The target is a STAS domain-containing protein from Oceanospirillaceae.

Its sequence: MAVAKLQSESNQHAYLNGDLNSSTVTALARQGAELIRNSGGKWSVDMSAVEQASSAGVALLLEWMRVADASGVTLSIEHLPDHMRPILTVSDLDEVFEPLLA

The starting minibinder: MSAEEIVEAFAKAKYGSPPDDIEPLYFELDKKNSDGDKIRVIYGLFSYDDEPYPRAALIVFKNGELVEILGDDYEIDDEDDLEEFRKALQ

Folding the sequences together gives this model.
Amino acid sequence: MAVAKLQSESNQHAYLNGDLNSSTVTALARQGAELIRNSGGKWSVDMSAVEQASSAGVALLLEWMRVADASGVTLSIEHLPDHMRPILTVSDLDEVFEPLLA
Amino acid sequence: MSAEEIVEAFAKAKYGSPPDDIEPLYFELDKKNSDGDKIRVIYGLFSYDDEPYPRAALIVFKNGELVEILGDDYEIDDEDDLEEFRKALQ
Repeated sequence: MAVAKLQSESNQHAYLNGDLNSSTVTALARQGAELIRNSGGKWSVDMSAVEQASSAGVALLLEWMRVADASGVTLSIEHLPDHMRPILTVSDLDEVFEPLLA
Repeated sequence: MSAEEIVEAFAKAKYGSPPDDIEPLYFELDKKNSDGDKIRVIYGLFSYDDEPYPRAALIVFKNGELVEILGDDYEIDDEDDLEEFRKALQ
């Protein structure tokens, strides 16, 4: 049973909730990639309901960034969980993500 | 080395044997920070046939040098495993 969901509010906005880990990340990556490609130029994800994220959460966002770049879509991330910040820092990714944070 | 070869080398160093399957979840990403450094990030899923769940690692290089490895639920902190992995990358 999946314990994470990506739910579209509109073509350009979705809510992400639940646990981001190796068991949930593949389906989320695929779902978000499809939404990004079909967004019409802008796509944002609200992460305020993400309960736990790990390296899988970072990988998920990097994959969505890659898809957005390839599709000419402006990606933004709303309410990045505070517990993900240290992961970004130790991975030297702060400056990569900072422009995307709303 | 390919992303698959890097993940295999890590798994061997950390768990003592090559995994039975490696299923890359995501492609390598070349991202630059404001200092002009090249950041390469690999996220690998790998599994052993006798285990019910895959394992994962996020592996980060800066200008070709390994700078971080993060497991799915915890950091990798065994220095002997890291040294063995670094040797395999040479």

Every structure and binding outcome here is computed, and none is measured.

## Variant 1: L29F and N33T

We begin with L29F and N33T on the binder's first strand, and predicted affinity increases. Leucine 29 touches target L62, while the larger phenylalanine also reaches M65 and V96. Threonine 33 mostly lets go of target E95, and binder K31 loses its salt bridge to target D69. Broader hydrophobic packing may outweigh the polar losses, though we cannot separate the edits. Both enter the working design.

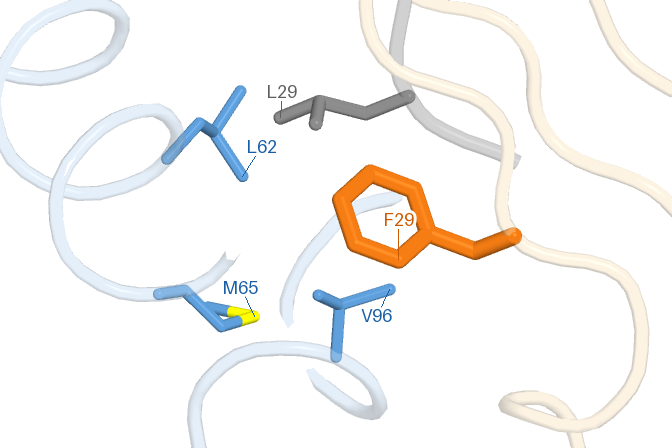
L29F beside target L62, M65 and V96, with the old binder overlaid on the new pose, the old side chain gray, the new one orange and target residues blue. Only one of the repeated predictions is pictured each time, with dashes for its possible hydrogen bonds; the text goes by what most predictions agree on, which may be fewer bonds.

## Variant 2: F27Y, F29L, A56E and L70Y

With F27Y, F29L, A56E and L70Y, the modelled interaction gets much weaker. Leucine 29 gives up target V96, and glutamate 56, on strand three, only grazes the target. On strand four, tyrosine 70 reaches target I87, but its neighbour G71 loses a backbone hydrogen bond to target S55. Perhaps the ring crowds that edge. We keep none of these.

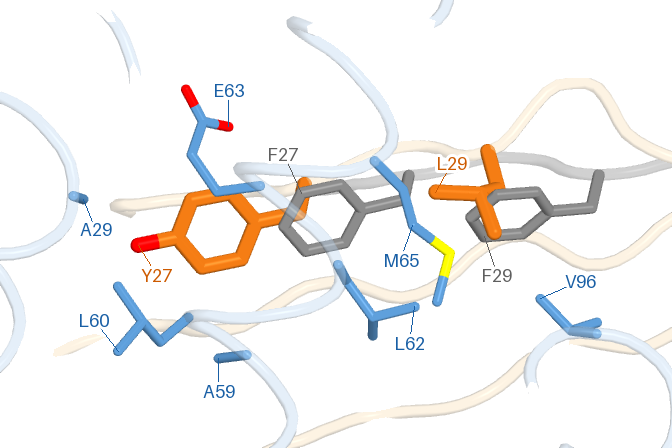
F27Y and F29L near target A59, L62, E63, M65 and V96.

## Variant 3: F27V and L58M

F27V and L58M leave predicted affinity about level. Valine 27 still lies against target L62 and E63, and methionine 58, on strand three, still meets target S55 and V58. Both sites seem to accept another hydrophobic shape, and the working design stays put.

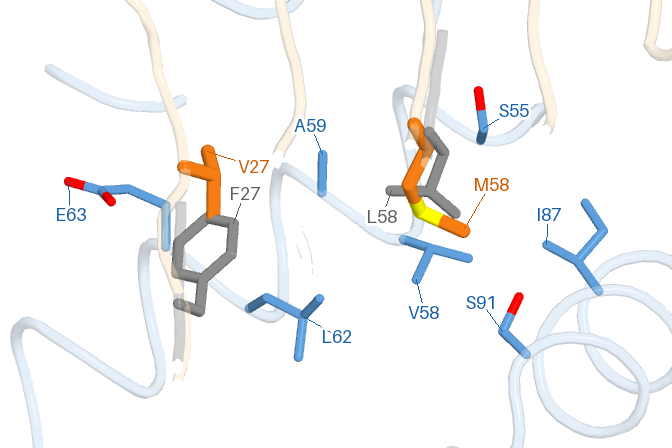
L58M and F27V among target S55, V58, L62 and E63.

## Variant 4: E4L, A56G, E68V and L70I

Combining E4L, A56G, E68V and L70I gives a variant that is superior by the score. Isoleucine 70 trades target V90 for S55, adding a backbone hydrogen bond, and binder D72 regains one to target S54. Valine 68 keeps the contact with target S91, while binder positions 4 and 56 have little or none. Beta-branched residues suit strands, so they may steady strand four. All four edits carry forward.

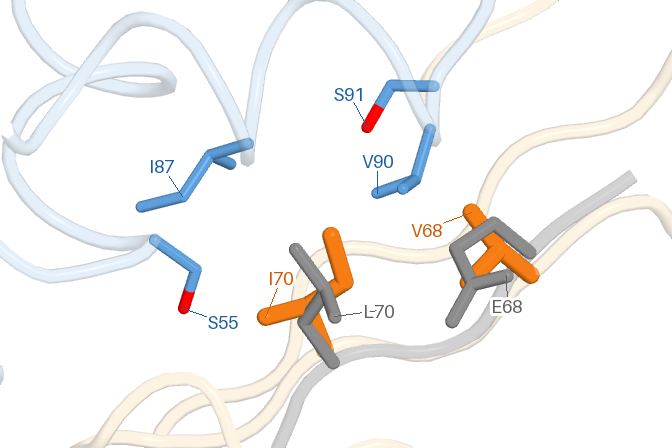
L70I and E68V with target S55, I87, V90 and S91.

## Variant 5: L25R and V41M

Next come L25R and V41M, and the binder is predicted to bind more weakly. On strand one, leucine 25 rests against target T26, whereas arginine finds no lasting partner. On strand two, methionine 41 holds target L93 but loses L62. Either loss of packing could be responsible, and both edits are dropped.

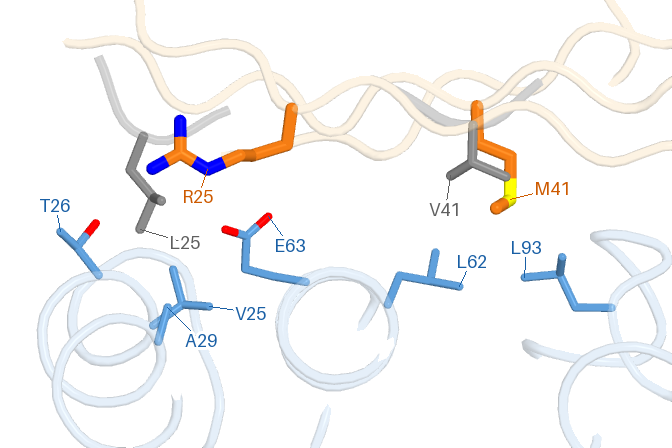
V41M and L25R near target V25, T26, L62 and L93.

## Variant 6: L25S and D72L

Under L25S and D72L, predicted affinity decreases sharply. Serine 25 loses target T26. In the loop after strand four, leucine 72 leaves target S22 for S55 and A56, although its backbone still bonds to the target. Binder Y43 also comes off target A56. The serine-rich patch may prefer aspartate, but the shortened side chain at 25 could matter too. Neither edit stays.

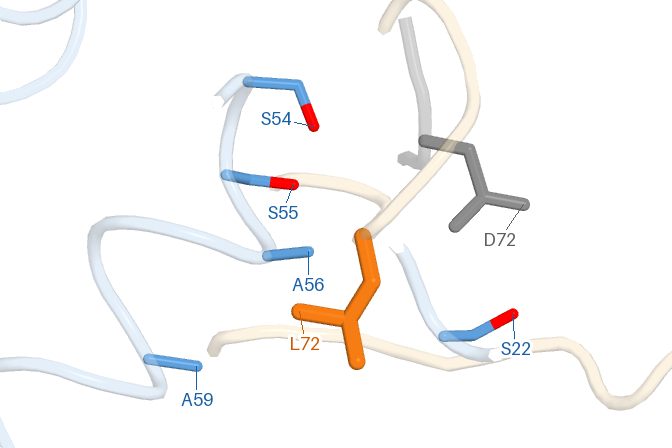
D72L alongside target S22, S54, S55 and A56.

## Variant 7: Y43Q and I70F

The pair Y43Q and I70F is far inferior by the score. Glutamine 43, on strand two, keeps target A59 but loses A56. Phenylalanine 70 spreads onto target I87 and V90, yet binder residues 70, 71 and 72 lose their backbone hydrogen bonds to target S55 or S54. As in variant 2, a ring here may push the backbones apart. We discard both.

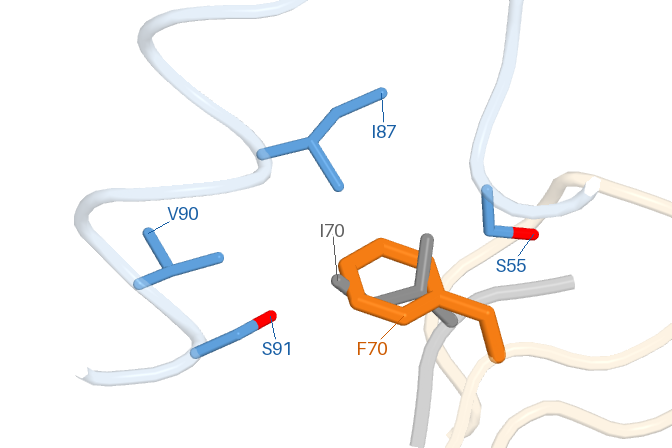
I70F beside target S55, I87, V90 and S91.

## Variant 8: S34N and Y74Q

Two loop edits, S34N and Y74Q, make little difference to the modelled interaction. Asparagine 34 preserves the hydrogen bonds to target E95. Glutamine 74 loses target H83 but, like tyrosine, bonds to the backbone of target A53. Conserved hydrogen bonding may explain the tie, and the working design is unchanged.

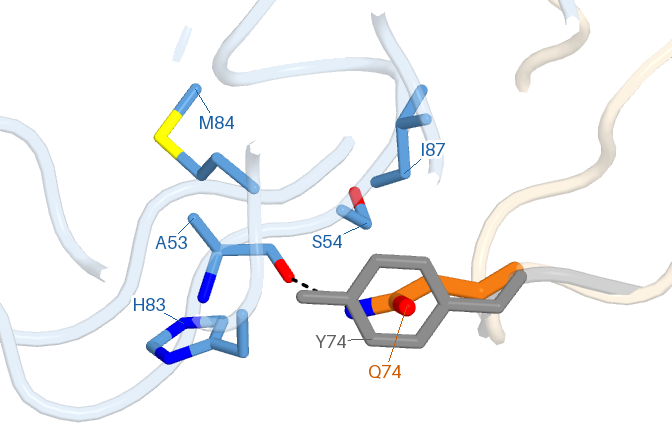
Y74Q with target A53, S54, H83 and I87.

## Variant 9: L45I and V67I

With L45I and V67I, the binder is predicted to bind more tightly. Isoleucine 45, on strand two, keeps target S22 and loses V25. Isoleucine 67, on strand four, brushes target S91 and D92 as well as V90. These contacts do not explain the gain. Both edits join the working design.

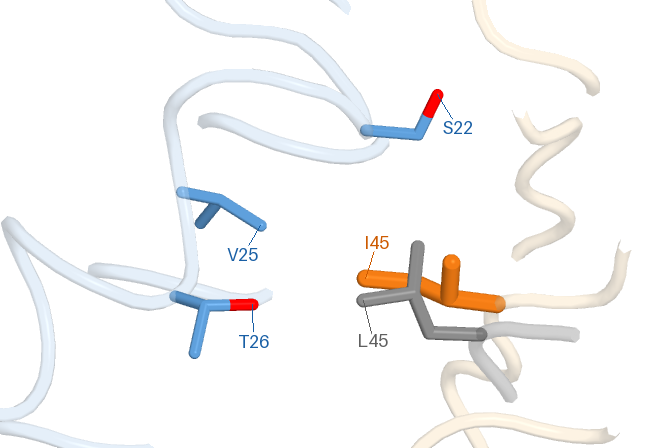
L45I near target S22, V25 and T26.

## Variant 10: P18D and D37N

Predicted affinity hardly moves with P18D and D37N. Loop position 18 has no stable target contact either way. Asparagine 37, on strand two, removes a negative charge near target D92, which ought to ease repulsion, but no net benefit appears. We take neither forward.

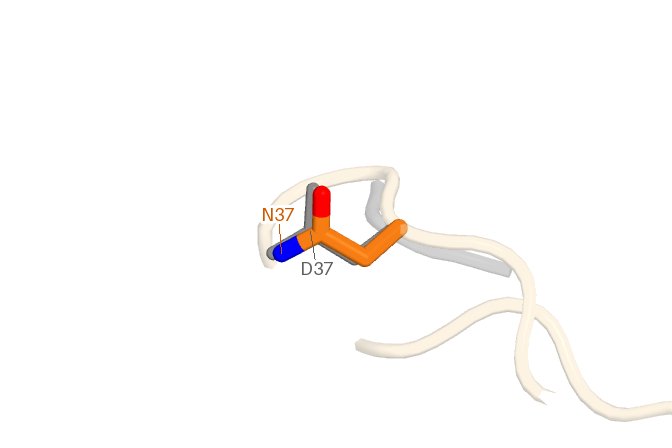
D37N, with no target residue near enough to draw.

## Variant 11: F27Y and I70V

F27Y with I70V is roughly equal to the working design by the score. Tyrosine 27 exchanges target A59 for R66 while keeping L62 and E63. Valine 70 reproduces isoleucine's packing and its backbone bond to target S55, consistent with a preference for beta-branching. We stay with phenylalanine and isoleucine.

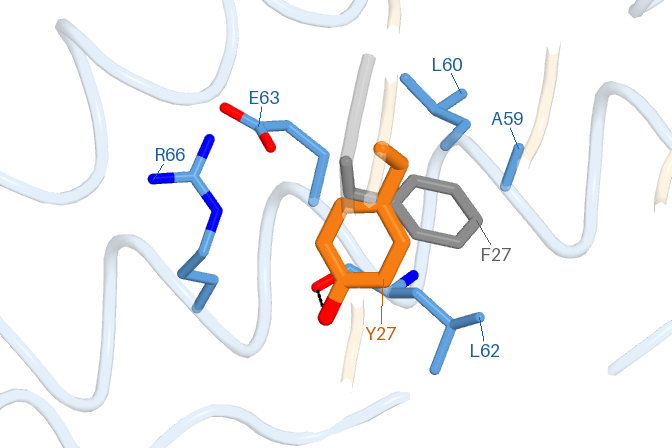
F27Y beside target A59, L62, E63 and R66.

## Variant 12: S34H, I39H, V60T and K62Y

Now take S34H, I39H, V60T and K62Y: the modelled interaction gets weaker. Histidine 34 loses the hydrogen bonds to target E95. On strand three, threonine 60 loosens from target S91, and tyrosine 62 cannot replace lysine's salt bridge to target D92. Histidine 39, on strand two, gains a bond to the backbone of target S91, apparently too little compensation. The set is dropped.

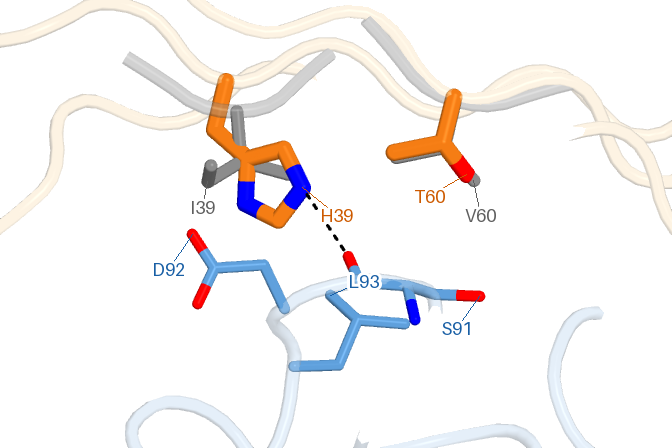
I39H and V60T with target S91, D92 and L93.

## Variant 13: P24I and A88I

After P24I on strand one and A88I on the second helix, predicted affinity increases. Neither position holds a target contact, before or after. Nearby, however, binder Y26 takes over target L62 and E63 from binder F27, and binder F29 leaves L62. Removing a proline may let the strand settle differently, although the helix edit could contribute. We keep both.

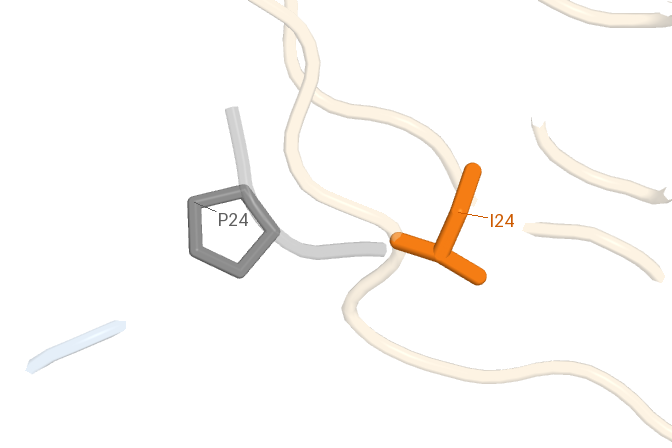
P24I, with no target residue within drawing range.

## Variant 14: S17E and F27L

S17E and F27L give a variant predicted to bind about as tightly as the working design. Neither loop position 17 nor position 27 now engages the target, with old or new side chains, which plausibly explains the indifference. Neither edit is adopted.

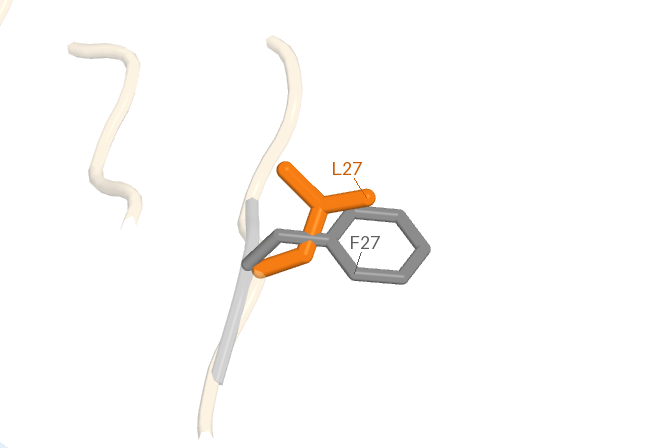
F27L, with the target too distant to be drawn.

## Variant 15: D35K and D37N

With D35K and D37N, predicted affinity decreases. The like-charge pairing with target D92 disappears, but lysine 35, in a loop, finds no partner. Binder F27 reclaims target L62 and E63 from binder Y26, and binder K31 loses target V96. Since D37N is tolerated in variant 10, we might suspect the lysine, but the background differs. Both are set aside.

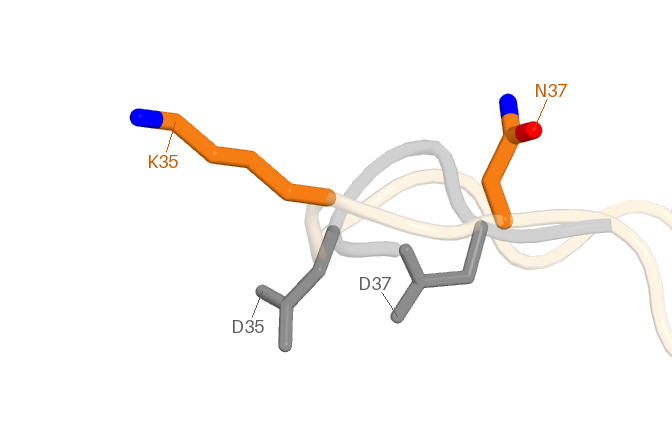
D37N and D35K, with no target residue close enough to show.

## Variant 16: I22V and G71K

The variant carrying I22V and G71K is inferior by the score. Position 22, on strand one, stays out of contact. Glycine 71 skims target S54 and S55, and lysine skims only S55. This loop may need glycine's flexibility, but binder Y26 and K31 also lose their packing, so the cause is uncertain. The working design stands.

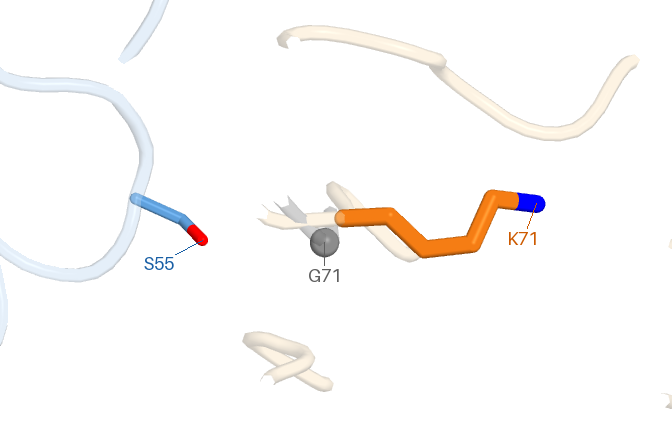
G71K next to target S55.

## Variant 17: E23L, K31R, L58F and D72S

E23L, K31R, L58F and D72S together weaken the modelled interaction. Arginine 31 swaps target V96 for salt bridges to D92 and E95, phenylalanine 58 adds target V58 and I87, and position 23 still just grazes target T26. Serine 72, however, loses all of aspartate's contacts with target N21, S22 and S54. That loss may outweigh the gains, and we keep nothing.

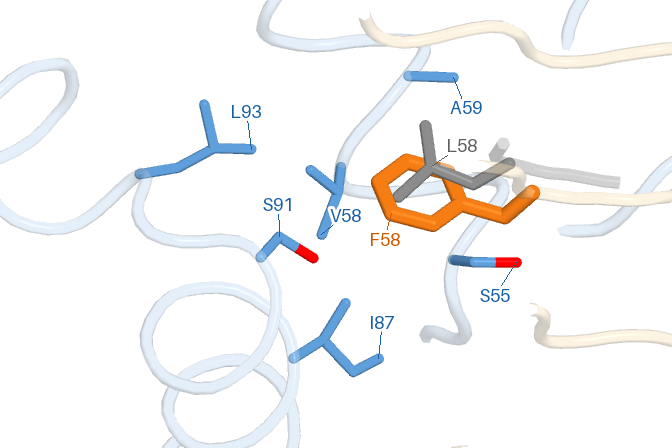
L58F among target S55, V58, I87 and L93.

## Variant 18: T33D and G56A

For T33D and G56A, predicted affinity is essentially unchanged. Aspartate 33 gains a backbone hydrogen bond to target E95 but puts two negative charges together, while alanine 56 settles against target S22. Gains and costs may cancel, and neither edit is retained.

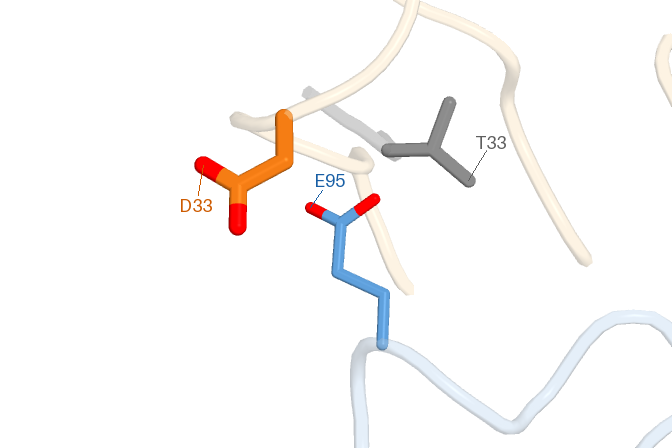
T33D beside target E95, with the old binder overlaid on the new pose.

## Variant 19: I39R, I67L, I70L and E75F

Given I39R, I67L, I70L and E75F, the binder is expected to bind more weakly. Arginine 39 forms a salt bridge with target D92, and leucine 67 meets target S91. Leucine 70 and loop phenylalanine 75 both lean on target V90. Meanwhile, position 70 keeps its bond to target S55 but loses that packing, and binder V60 and K31 lose target S91 and V96, respectively. The new contacts may displace more useful ones, and the edits are dropped.

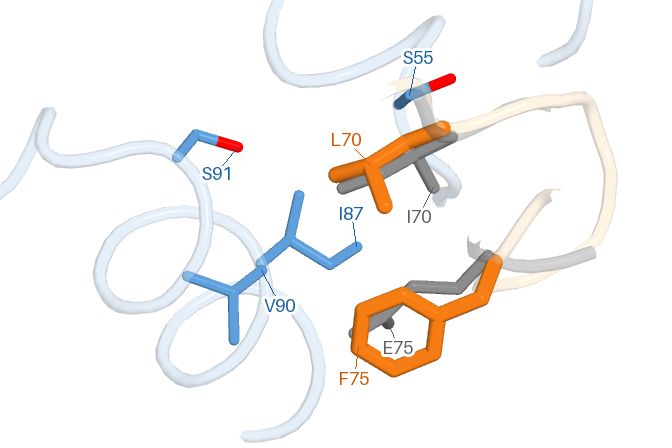
I70L and E75F near target S55, I87, V90 and S91.

## What this target wants

The best design is variant 13, far superior to the start by the score, with a confidently predicted interface. It carries E4L, P24I, L29F, N33T, L45I, A56G, V67I, E68V, L70I and A88I.

Its sequence: MSALEIVEAFAKAKYGSPPDDIEILYFEFDKKTSDGDKIRVIYGIFSYDDEPYPRGALIVFKNGELIVIIGDDYEIDDEDDLEEFRKILQ

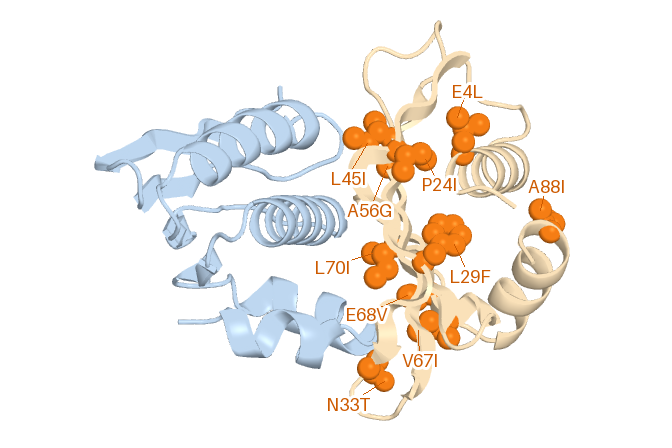
The whole final complex, with the target pale blue, the binder pale orange and side chains that differ from the start as orange spheres.

Because the edits come in groups, preferences at single positions remain inferences. The predictions favor a sheet face of hydrophobic and aromatic side chains: binder L25 on target V25, Y26 on target L62 and E63, and Y43 on target S55, A56 and A59. Binder L58 adds packing on target S55, while binder I39, V60 and V68 cover the target stretch from V90 to D92. At binder position 70, they favor isoleucine or valine, with the backbone bonded to target S55.

Around that face, they favor polar anchors: aspartate at binder 72 for target S22 and S54, lysine at binder 62 for target D92, and serine or asparagine at binder 34 for target E95. Binder position 27 tolerates several side chains, and edits outside direct contact can matter.

The predictions argue against aromatic rings at binder 70, polar or charged replacements at 25 and 39, and giving up binder Y43, G71 or D72. Extra salt bridges alone do not signal tighter predicted binding, and the favored designs keep the hydrophobic face and its polar anchors together.